Reading the interface of a minibinder, edit by edit

The starting design is a 72-residue minibinder that lays its beta sheet against a helix, a strand and nearby loops of its target, a DUF3293 domain-containing protein from Verrucomicrobiaceae. All structures and outcomes here are computed, and none is measured.

Target sequence: MVIPQEYLTTVFQIPGAFTAFPPSFAIITAWNPMDRPATRRENDLADEALRRSLELRQLPYLRVTGCSPDLSHREPGWGARLSKPEAIRLGKRFGQRAIWWVENDELILVMCEDGNETPLGSFQLRVRRTS

Starting binder sequence: MTEEQIRIISKLTGSDAPVERVELKRSYDEESGKYNEYFIIITEDGWTHVFKKKKLSEESIKVLEEVKEELQ

In silico complex, binder last:
Amino acid sequence: MVIPQEYLTTVFQIPGAFTAFPPSFAIITAWNPMDRPATRRENDLADEALRRSLELRQLPYLRVTGCSPDLSHREPGWGARLSKPEAIRLGKRFGQRAIWWVENDELILVMCEDGNETPLGSFQLRVRRTS
Amino acid sequence: MTEEQIRIISKLTGSDAPVERVELKRSYDEESGKYNEYFIIITEDGWTHVFKKKKLSEESIKVLEEVKEELQ
Repeated sequence: MVIPQEYLTTVFQIPGAFTAFPPSFAIITAWNPMDRPATRRENDLADEALRRSLELRQLPYLRVTGCSPDLSHREPGWGARLSKPEAIRLGKRFGQRAIWWVENDELILVMCEDGNETPLGSFQLRVRRTS
Repeated sequence: MTEEQIRIISKLTGSDAPVERVELKRSYDEESGKYNEYFIIITEDGWTHVFKKKKLSEESIKVLEEVKEELQ
């Protein structure tokens, strides 16, 4: 399977001036399942459903928006402190081909179907702060 | 916030970030078929931390209620 270029160049908008990141966490979106454009309303409902799933599981979470490098394409998502297998299962539940795994600043793209991992270097170098 | 409140909340969250706000939320859990109360702790680094109230110690509940009132 060919990994879309968009996955390889993603940057992440995170609220606040400073975030101390835990040793490991996942980034998951619910937008545009199966890589098909959905309506804004459908995406907003899926996004809230993902947030509620994290909340009911008592998992710490953070707003994280995946973006093209020029910030012209944006997909709201959530950083969450959960295990990698749980992150994969949650990504699958929301129809996602991939989730992001961050471990000690290493950003890793994880394909949900087969668990294939693609290391992408430093997560913090891809962070964009919103003020 | 007192040093003791800070210590207790930091131990709960595993975070040293200052607390921005504490909320108490009642939410229906469809899997359990019950309403549960959750403390929601938002830290200034943007993280949201969630704790089911009935699984917390009395000390933690008291602190969270005090901080919730103090901050809003």

On the binder's third strand, T48 pairs backbone to backbone with target Y61, and W47 nestles among target P22, P60, Y61, L62, G79 and R81. On the first strand, K25 forms a salt bridge with target E55. Each mutant is compared with the reference, the best design so far.

The first mutant changes K to Q at position 55, where the binder's loop lysine only grazes target Q58. Predicted affinity is higher, and this becomes the reference. The glutamine hydrogen-bonds to Q58, probably helped by an amide's ability to both donate and accept.

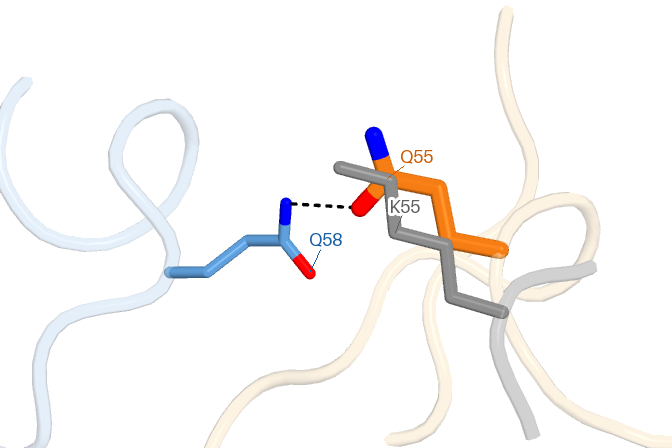
K to Q at position 55 beside target Q58, with the old side chain gray, the new one orange and the target blue. Throughout, dashed lines are the polar contacts of just the one model drawn; only those that persist from model to model count as bonds in the text.

Next comes S to G at position 27, a first-strand serine that brushes target E55 and L56. The mutant scores below the reference. Glycine makes no lasting contact, and binder K25 stops packing against E55. A more flexible backbone may loosen the strand.

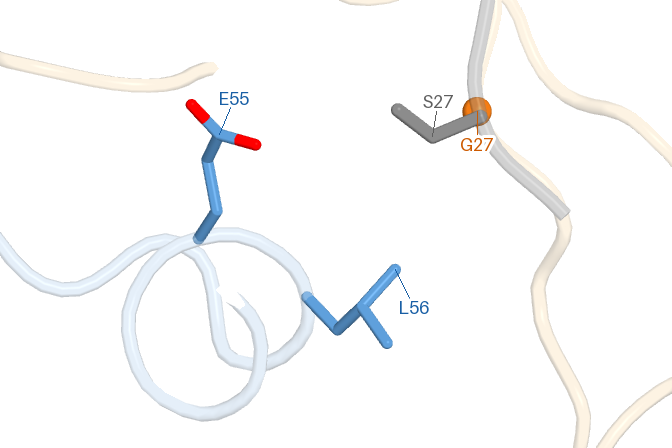
S to G at position 27, with target E55 and L56.

I to V at position 40 shortens a second-strand side chain that rests on target E55. Predicted affinity is much lower. Valine hardly reaches E55 and binder K25 loses its packing there, although binder Y38 and K52 gain contacts. Isoleucine's extra carbon seems to matter for a close fit against the helix.

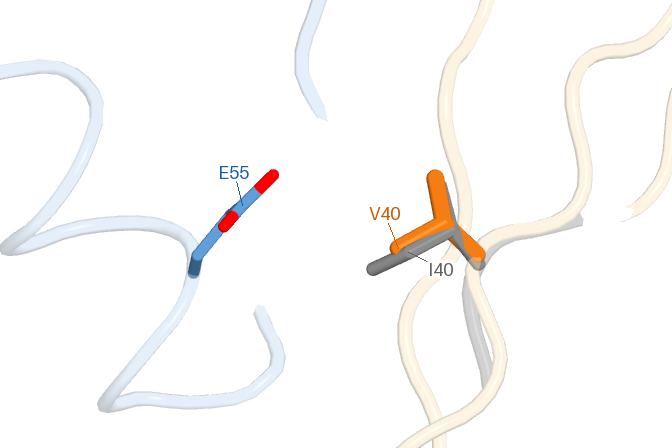
I to V at position 40, with target E55.

One mutant combines I to M at position 9, S to A at position 10 and Y to R at position 38. The first two lie in the binder's helix without steady target contact, while Y38 leans on target L56. The set is predicted to be very damaging. Arginine trades that packing for a salt bridge with target E55, and the helix positions remain out of contact. Lost packing or a disturbed fold could be responsible.

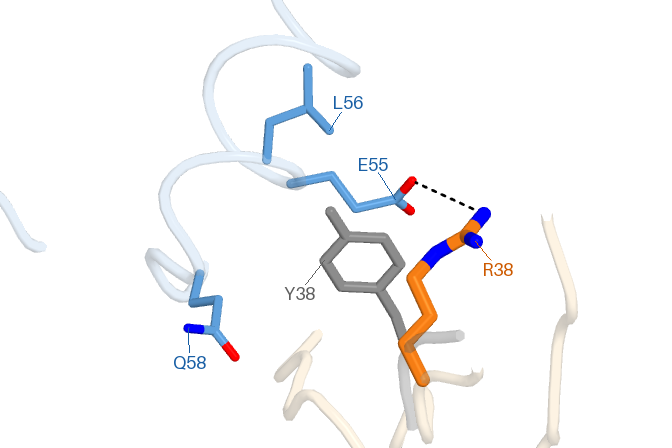
Y to R at position 38, with target E55, L56 and Q58.

K to D at position 52 reverses the charge of a residue whose backbone hydrogen-bonds to target Q58. The mutant scores far below the reference. That bond survives, but binder Q55 loses its own bond to Q58, and K25 its packing on target E55. A negative charge near this glutamate-bearing surface may shift the sheet.

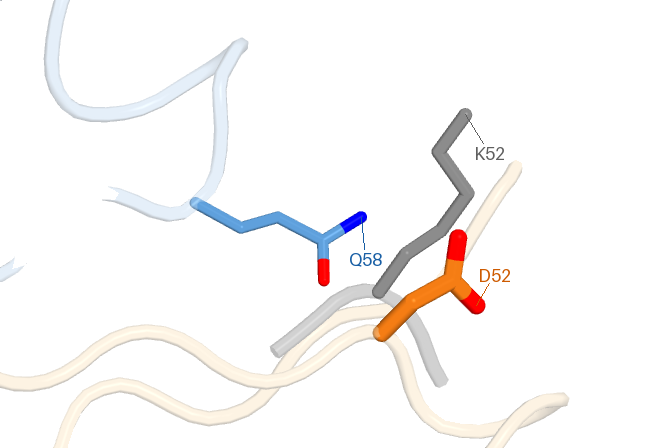
K to D at position 52, with target Q58.

G to V at position 46 adds a side chain where glycine skims target Y61 and L62. The edit is predicted to be tolerated, and the reference stays. Valine also reaches target I14, P15 and G16, apparently too lightly to help.

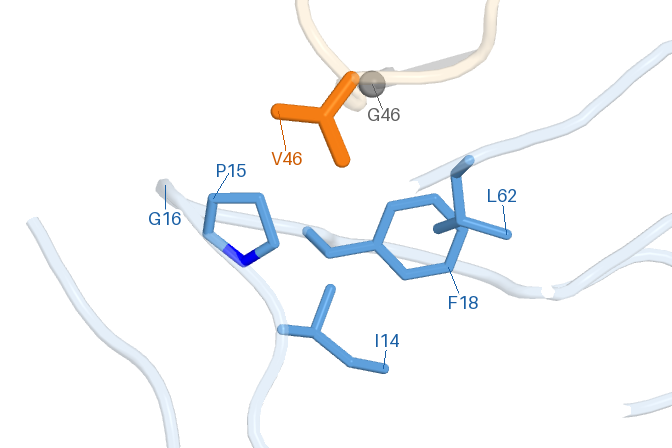
G to V at position 46, with target I14, P15, G16, F18 and L62.

T to N at position 48 alters the residue that pairs with and lies against target Y61. This is predicted to be advantageous and is carried forward. Asparagine keeps both contacts and adds a hydrogen bond to the Y61 backbone, while binder V50 also settles onto Y61. Together these may secure the strand pairing in this sequence context.

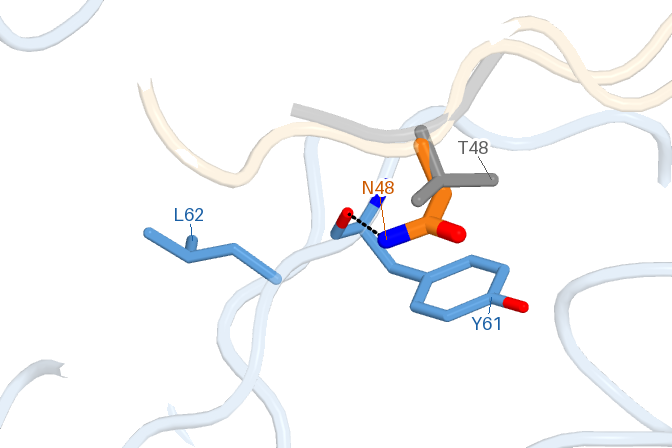
T to N at position 48, with target Y61 and L62.

The next mutant carries D to A at position 29, D to N at position 45 and K to I at position 52. The old residues respectively graze target L56, rest on target F18 and bond through the backbone to target Q58. Predicted affinity is far lower. A29 loses contact, the N45 backbone bonds to target T19, and I52 adds packing on Q58. Binder Y38 leaves L56 and Q58 for target E55, a possible cost that cannot be assigned to one edit.

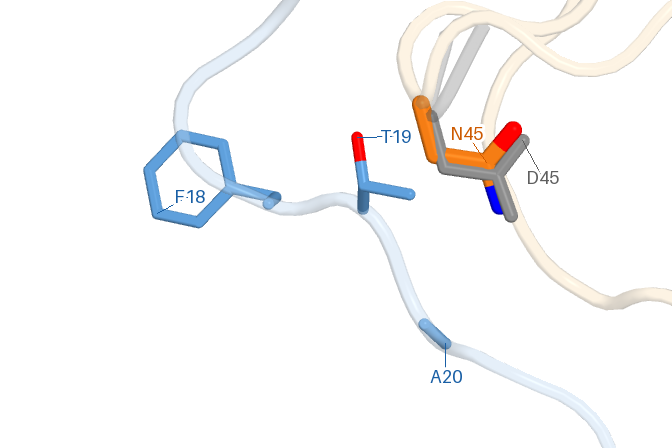
D to N at position 45, with target F18, T19 and A20.

K to Y at position 52 again replaces the lysine whose backbone holds target Q58. The mutant scores below the reference. Tyrosine keeps that bond, packs against Q58 and bonds to the backbone of target L56. However, binder Y38 again shifts to target E55, and binder Y28 loses its backbone bond to target R52. The ring seems to gain contacts at its neighbours' expense.

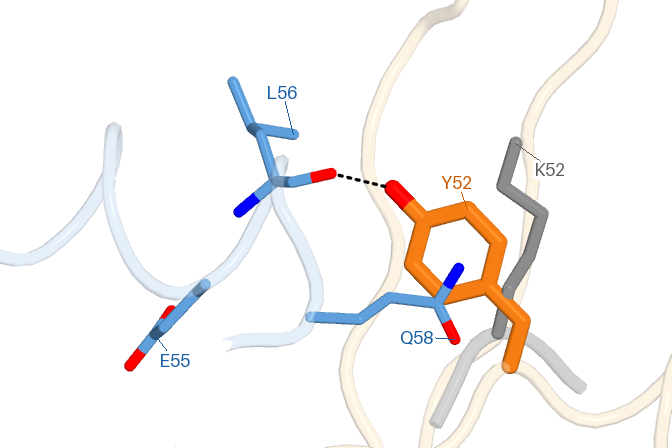
K to Y at position 52, with target E55, L56 and Q58.

E to K at position 30, N to D at position 48 and F to S at position 51 come together. E30 has no steady partner, N48 pairs with target Y61, and F51 brushes target Q58. The combination is predicted to be severely damaging. The binder cannot be placed reliably, so contacts offer no explanation. A charge at the strand pairing, or loss of a ring that supports the fold, might contribute.

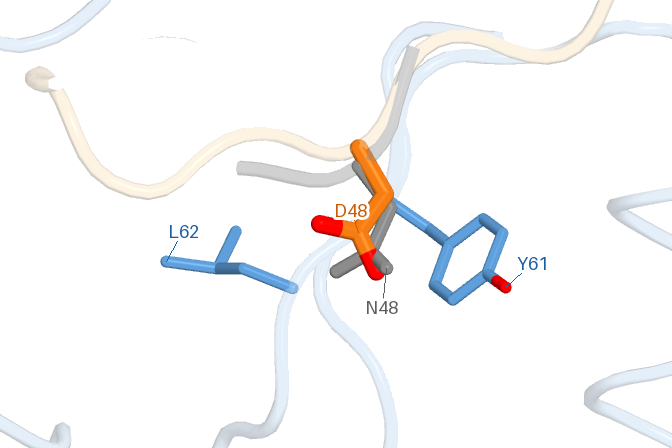
N to D at position 48, with target Y61 and L62.

Another mutant joins I to S at position 42, H to F at position 49 and V to P at position 50. I42 has no steady target contact, H49 grazes target P60, and V50 lies against target E55, Q58 and Y61. Predicted affinity is higher, and all three edits enter the reference. F49 now packs against P60, P50 sits on target E55, Q58 and L59, and S42 stays out of contact. A better nonpolar fit to this loop is plausible, though no edit is isolated.

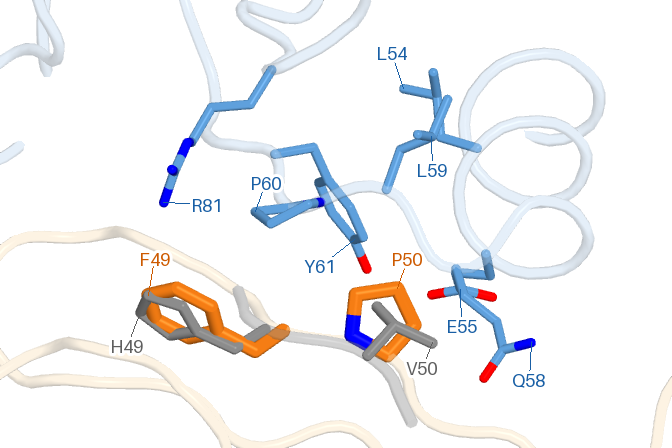
V to P at position 50 and H to F at position 49, with target L54, E55, Q58, L59, P60, Y61 and R81.

K to I at position 25 replaces a lysine that bridges to target E55 while lying near target R51. Predicted affinity is about the same, and the lysine stays. Isoleucine only skims E55. Relief from the arginine's repulsion may offset the lost salt bridge.

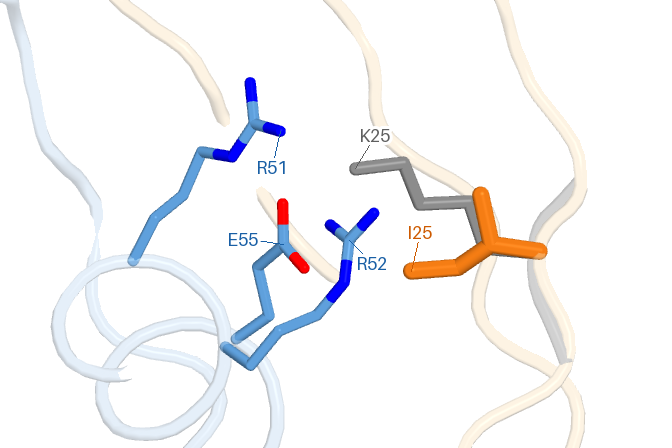
K to I at position 25, with target R51, R52 and E55.

N to T at position 48 reverts the residue bonded to target Y61. The mutant scores level with the reference, which keeps asparagine. Threonine loses the extra hydrogen bond but preserves the backbone pairing, and binder K52 gains packing on target Q58. The extra bond appears dispensable in the current sequence.

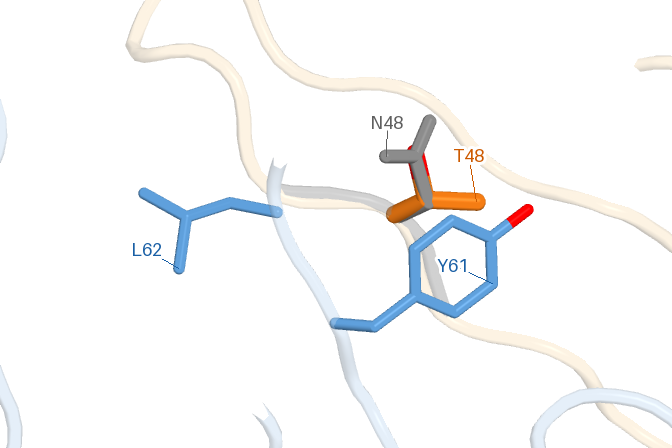
N to T at position 48, with target Y61 and L62.

N to T at position 48 is then combined with E to K at position 20 and P to V at position 50. Binder E20 has no steady target contact, while P50 rests on target E55, Q58 and L59. Predicted affinity is lower. K20 remains out of contact, T48 still pairs with target Y61, and valine misses L59. Since threonine alone is tolerated, losing proline is the likelier cause, although the charge reversal cannot be excluded.

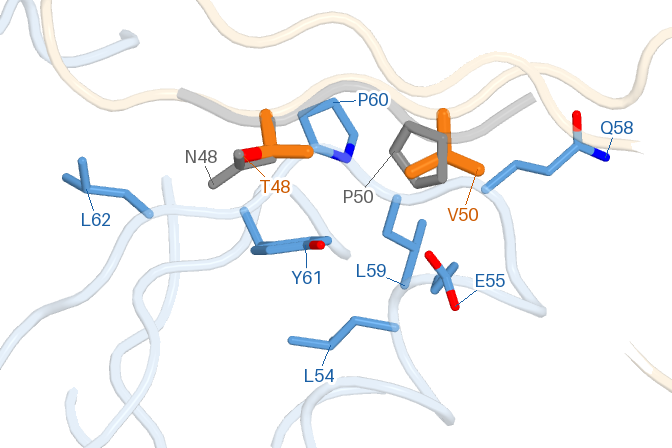
P to V at position 50 and N to T at position 48, with target L54, E55, Q58, L59, P60, Y61 and L62.

Y to M at position 38 replaces the ring lying on target L56. The edit is predicted to be tolerated but is not kept. Methionine covers L56 too, joined by binder S27 and D29, suggesting that nonpolar contact matters more than the ring itself.

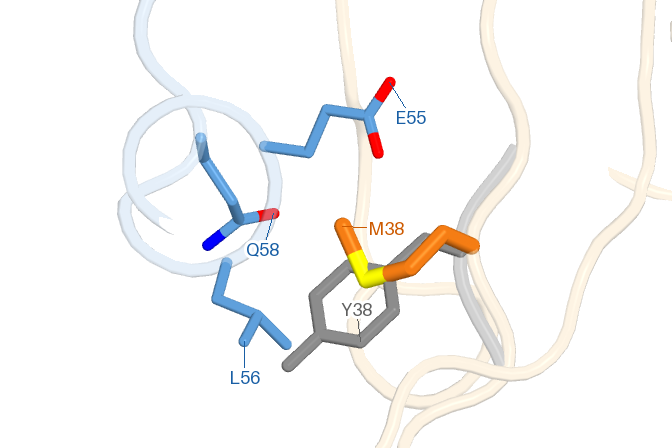
Y to M at position 38, with target E55, L56 and Q58.

S to L at position 27 enlarges a residue in light contact with target R52 and L56. Predicted affinity is essentially unchanged, so serine remains. Leucine packs against target E55 and L56, and binder E30 gains a salt bridge with target R93. The contacts do not explain the lack of improvement.

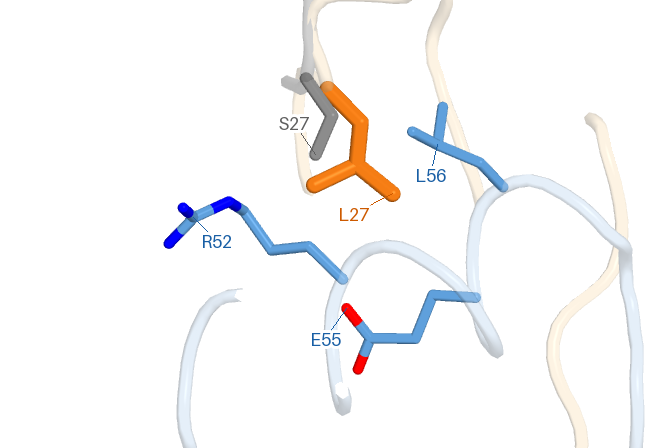
S to L at position 27, with target R52, E55 and L56.

D to M at position 29, D to N at position 45 and P to Y at position 50 are tried together. D29 brushes target L56, the D45 backbone bonds to target T19, and P50 sits on target E55, Q58 and L59. The mutant scores far below the reference. No dependable arrangement of the complex emerges. Tyrosine may be too bulky for proline's place, but the other edits could share the blame.

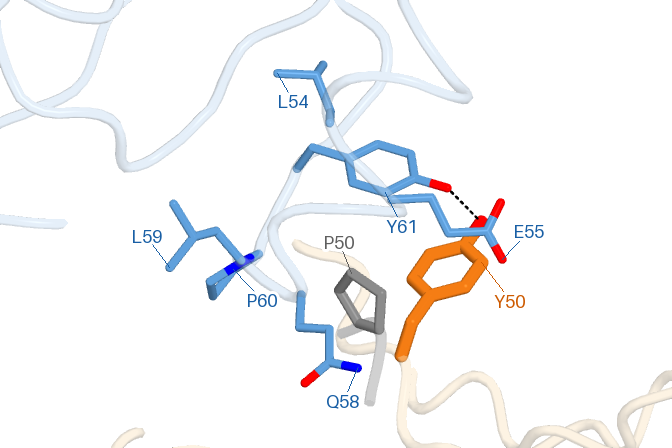
P to Y at position 50, with target L54, E55, Q58, L59, P60 and Y61.

The best design overall carries S42, N48, F49, P50 and Q55. Its predicted affinity is much higher than that of the start, and its interface is modelled with confidence.

Final binder sequence: MTEEQIRIISKLTGSDAPVERVELKRSYDEESGKYNEYFIISTEDGWNFPFKKKQLSEESIKVLEEVKEELQ

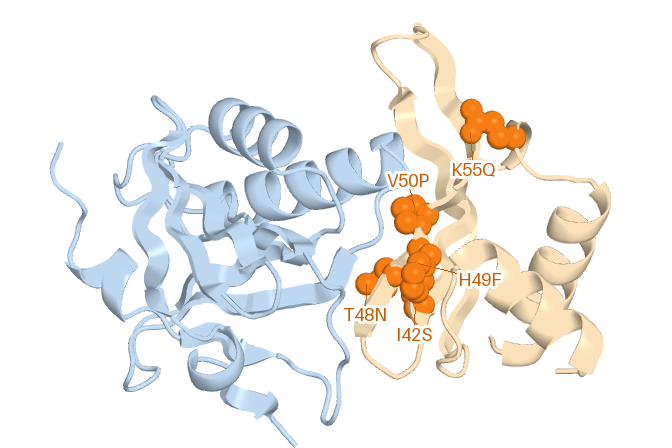
The final complex, with the target pale blue, the binder pale orange and side chains that differ from the start as orange spheres.

The predictions favor a binder whose third strand pairs with target Y61 through asparagine or threonine at position 48. Beside it, W47 makes broad contact around target P22, P60 and L62, though no edit tests it. F49 and P50, introduced together with S42, supply nonpolar surface for target L59 and P60. Target Q58 is best served by glutamine at binder position 55 and the backbone of a retained K52. Against the target helix, the predictions favor isoleucine at position 40 and tyrosine or methionine at position 38, while the K25 salt bridge is optional. They disfavor glycine at 27, valine at 40, and aspartate or tyrosine at 52, and they give little reason to add a contact that displaces existing ones.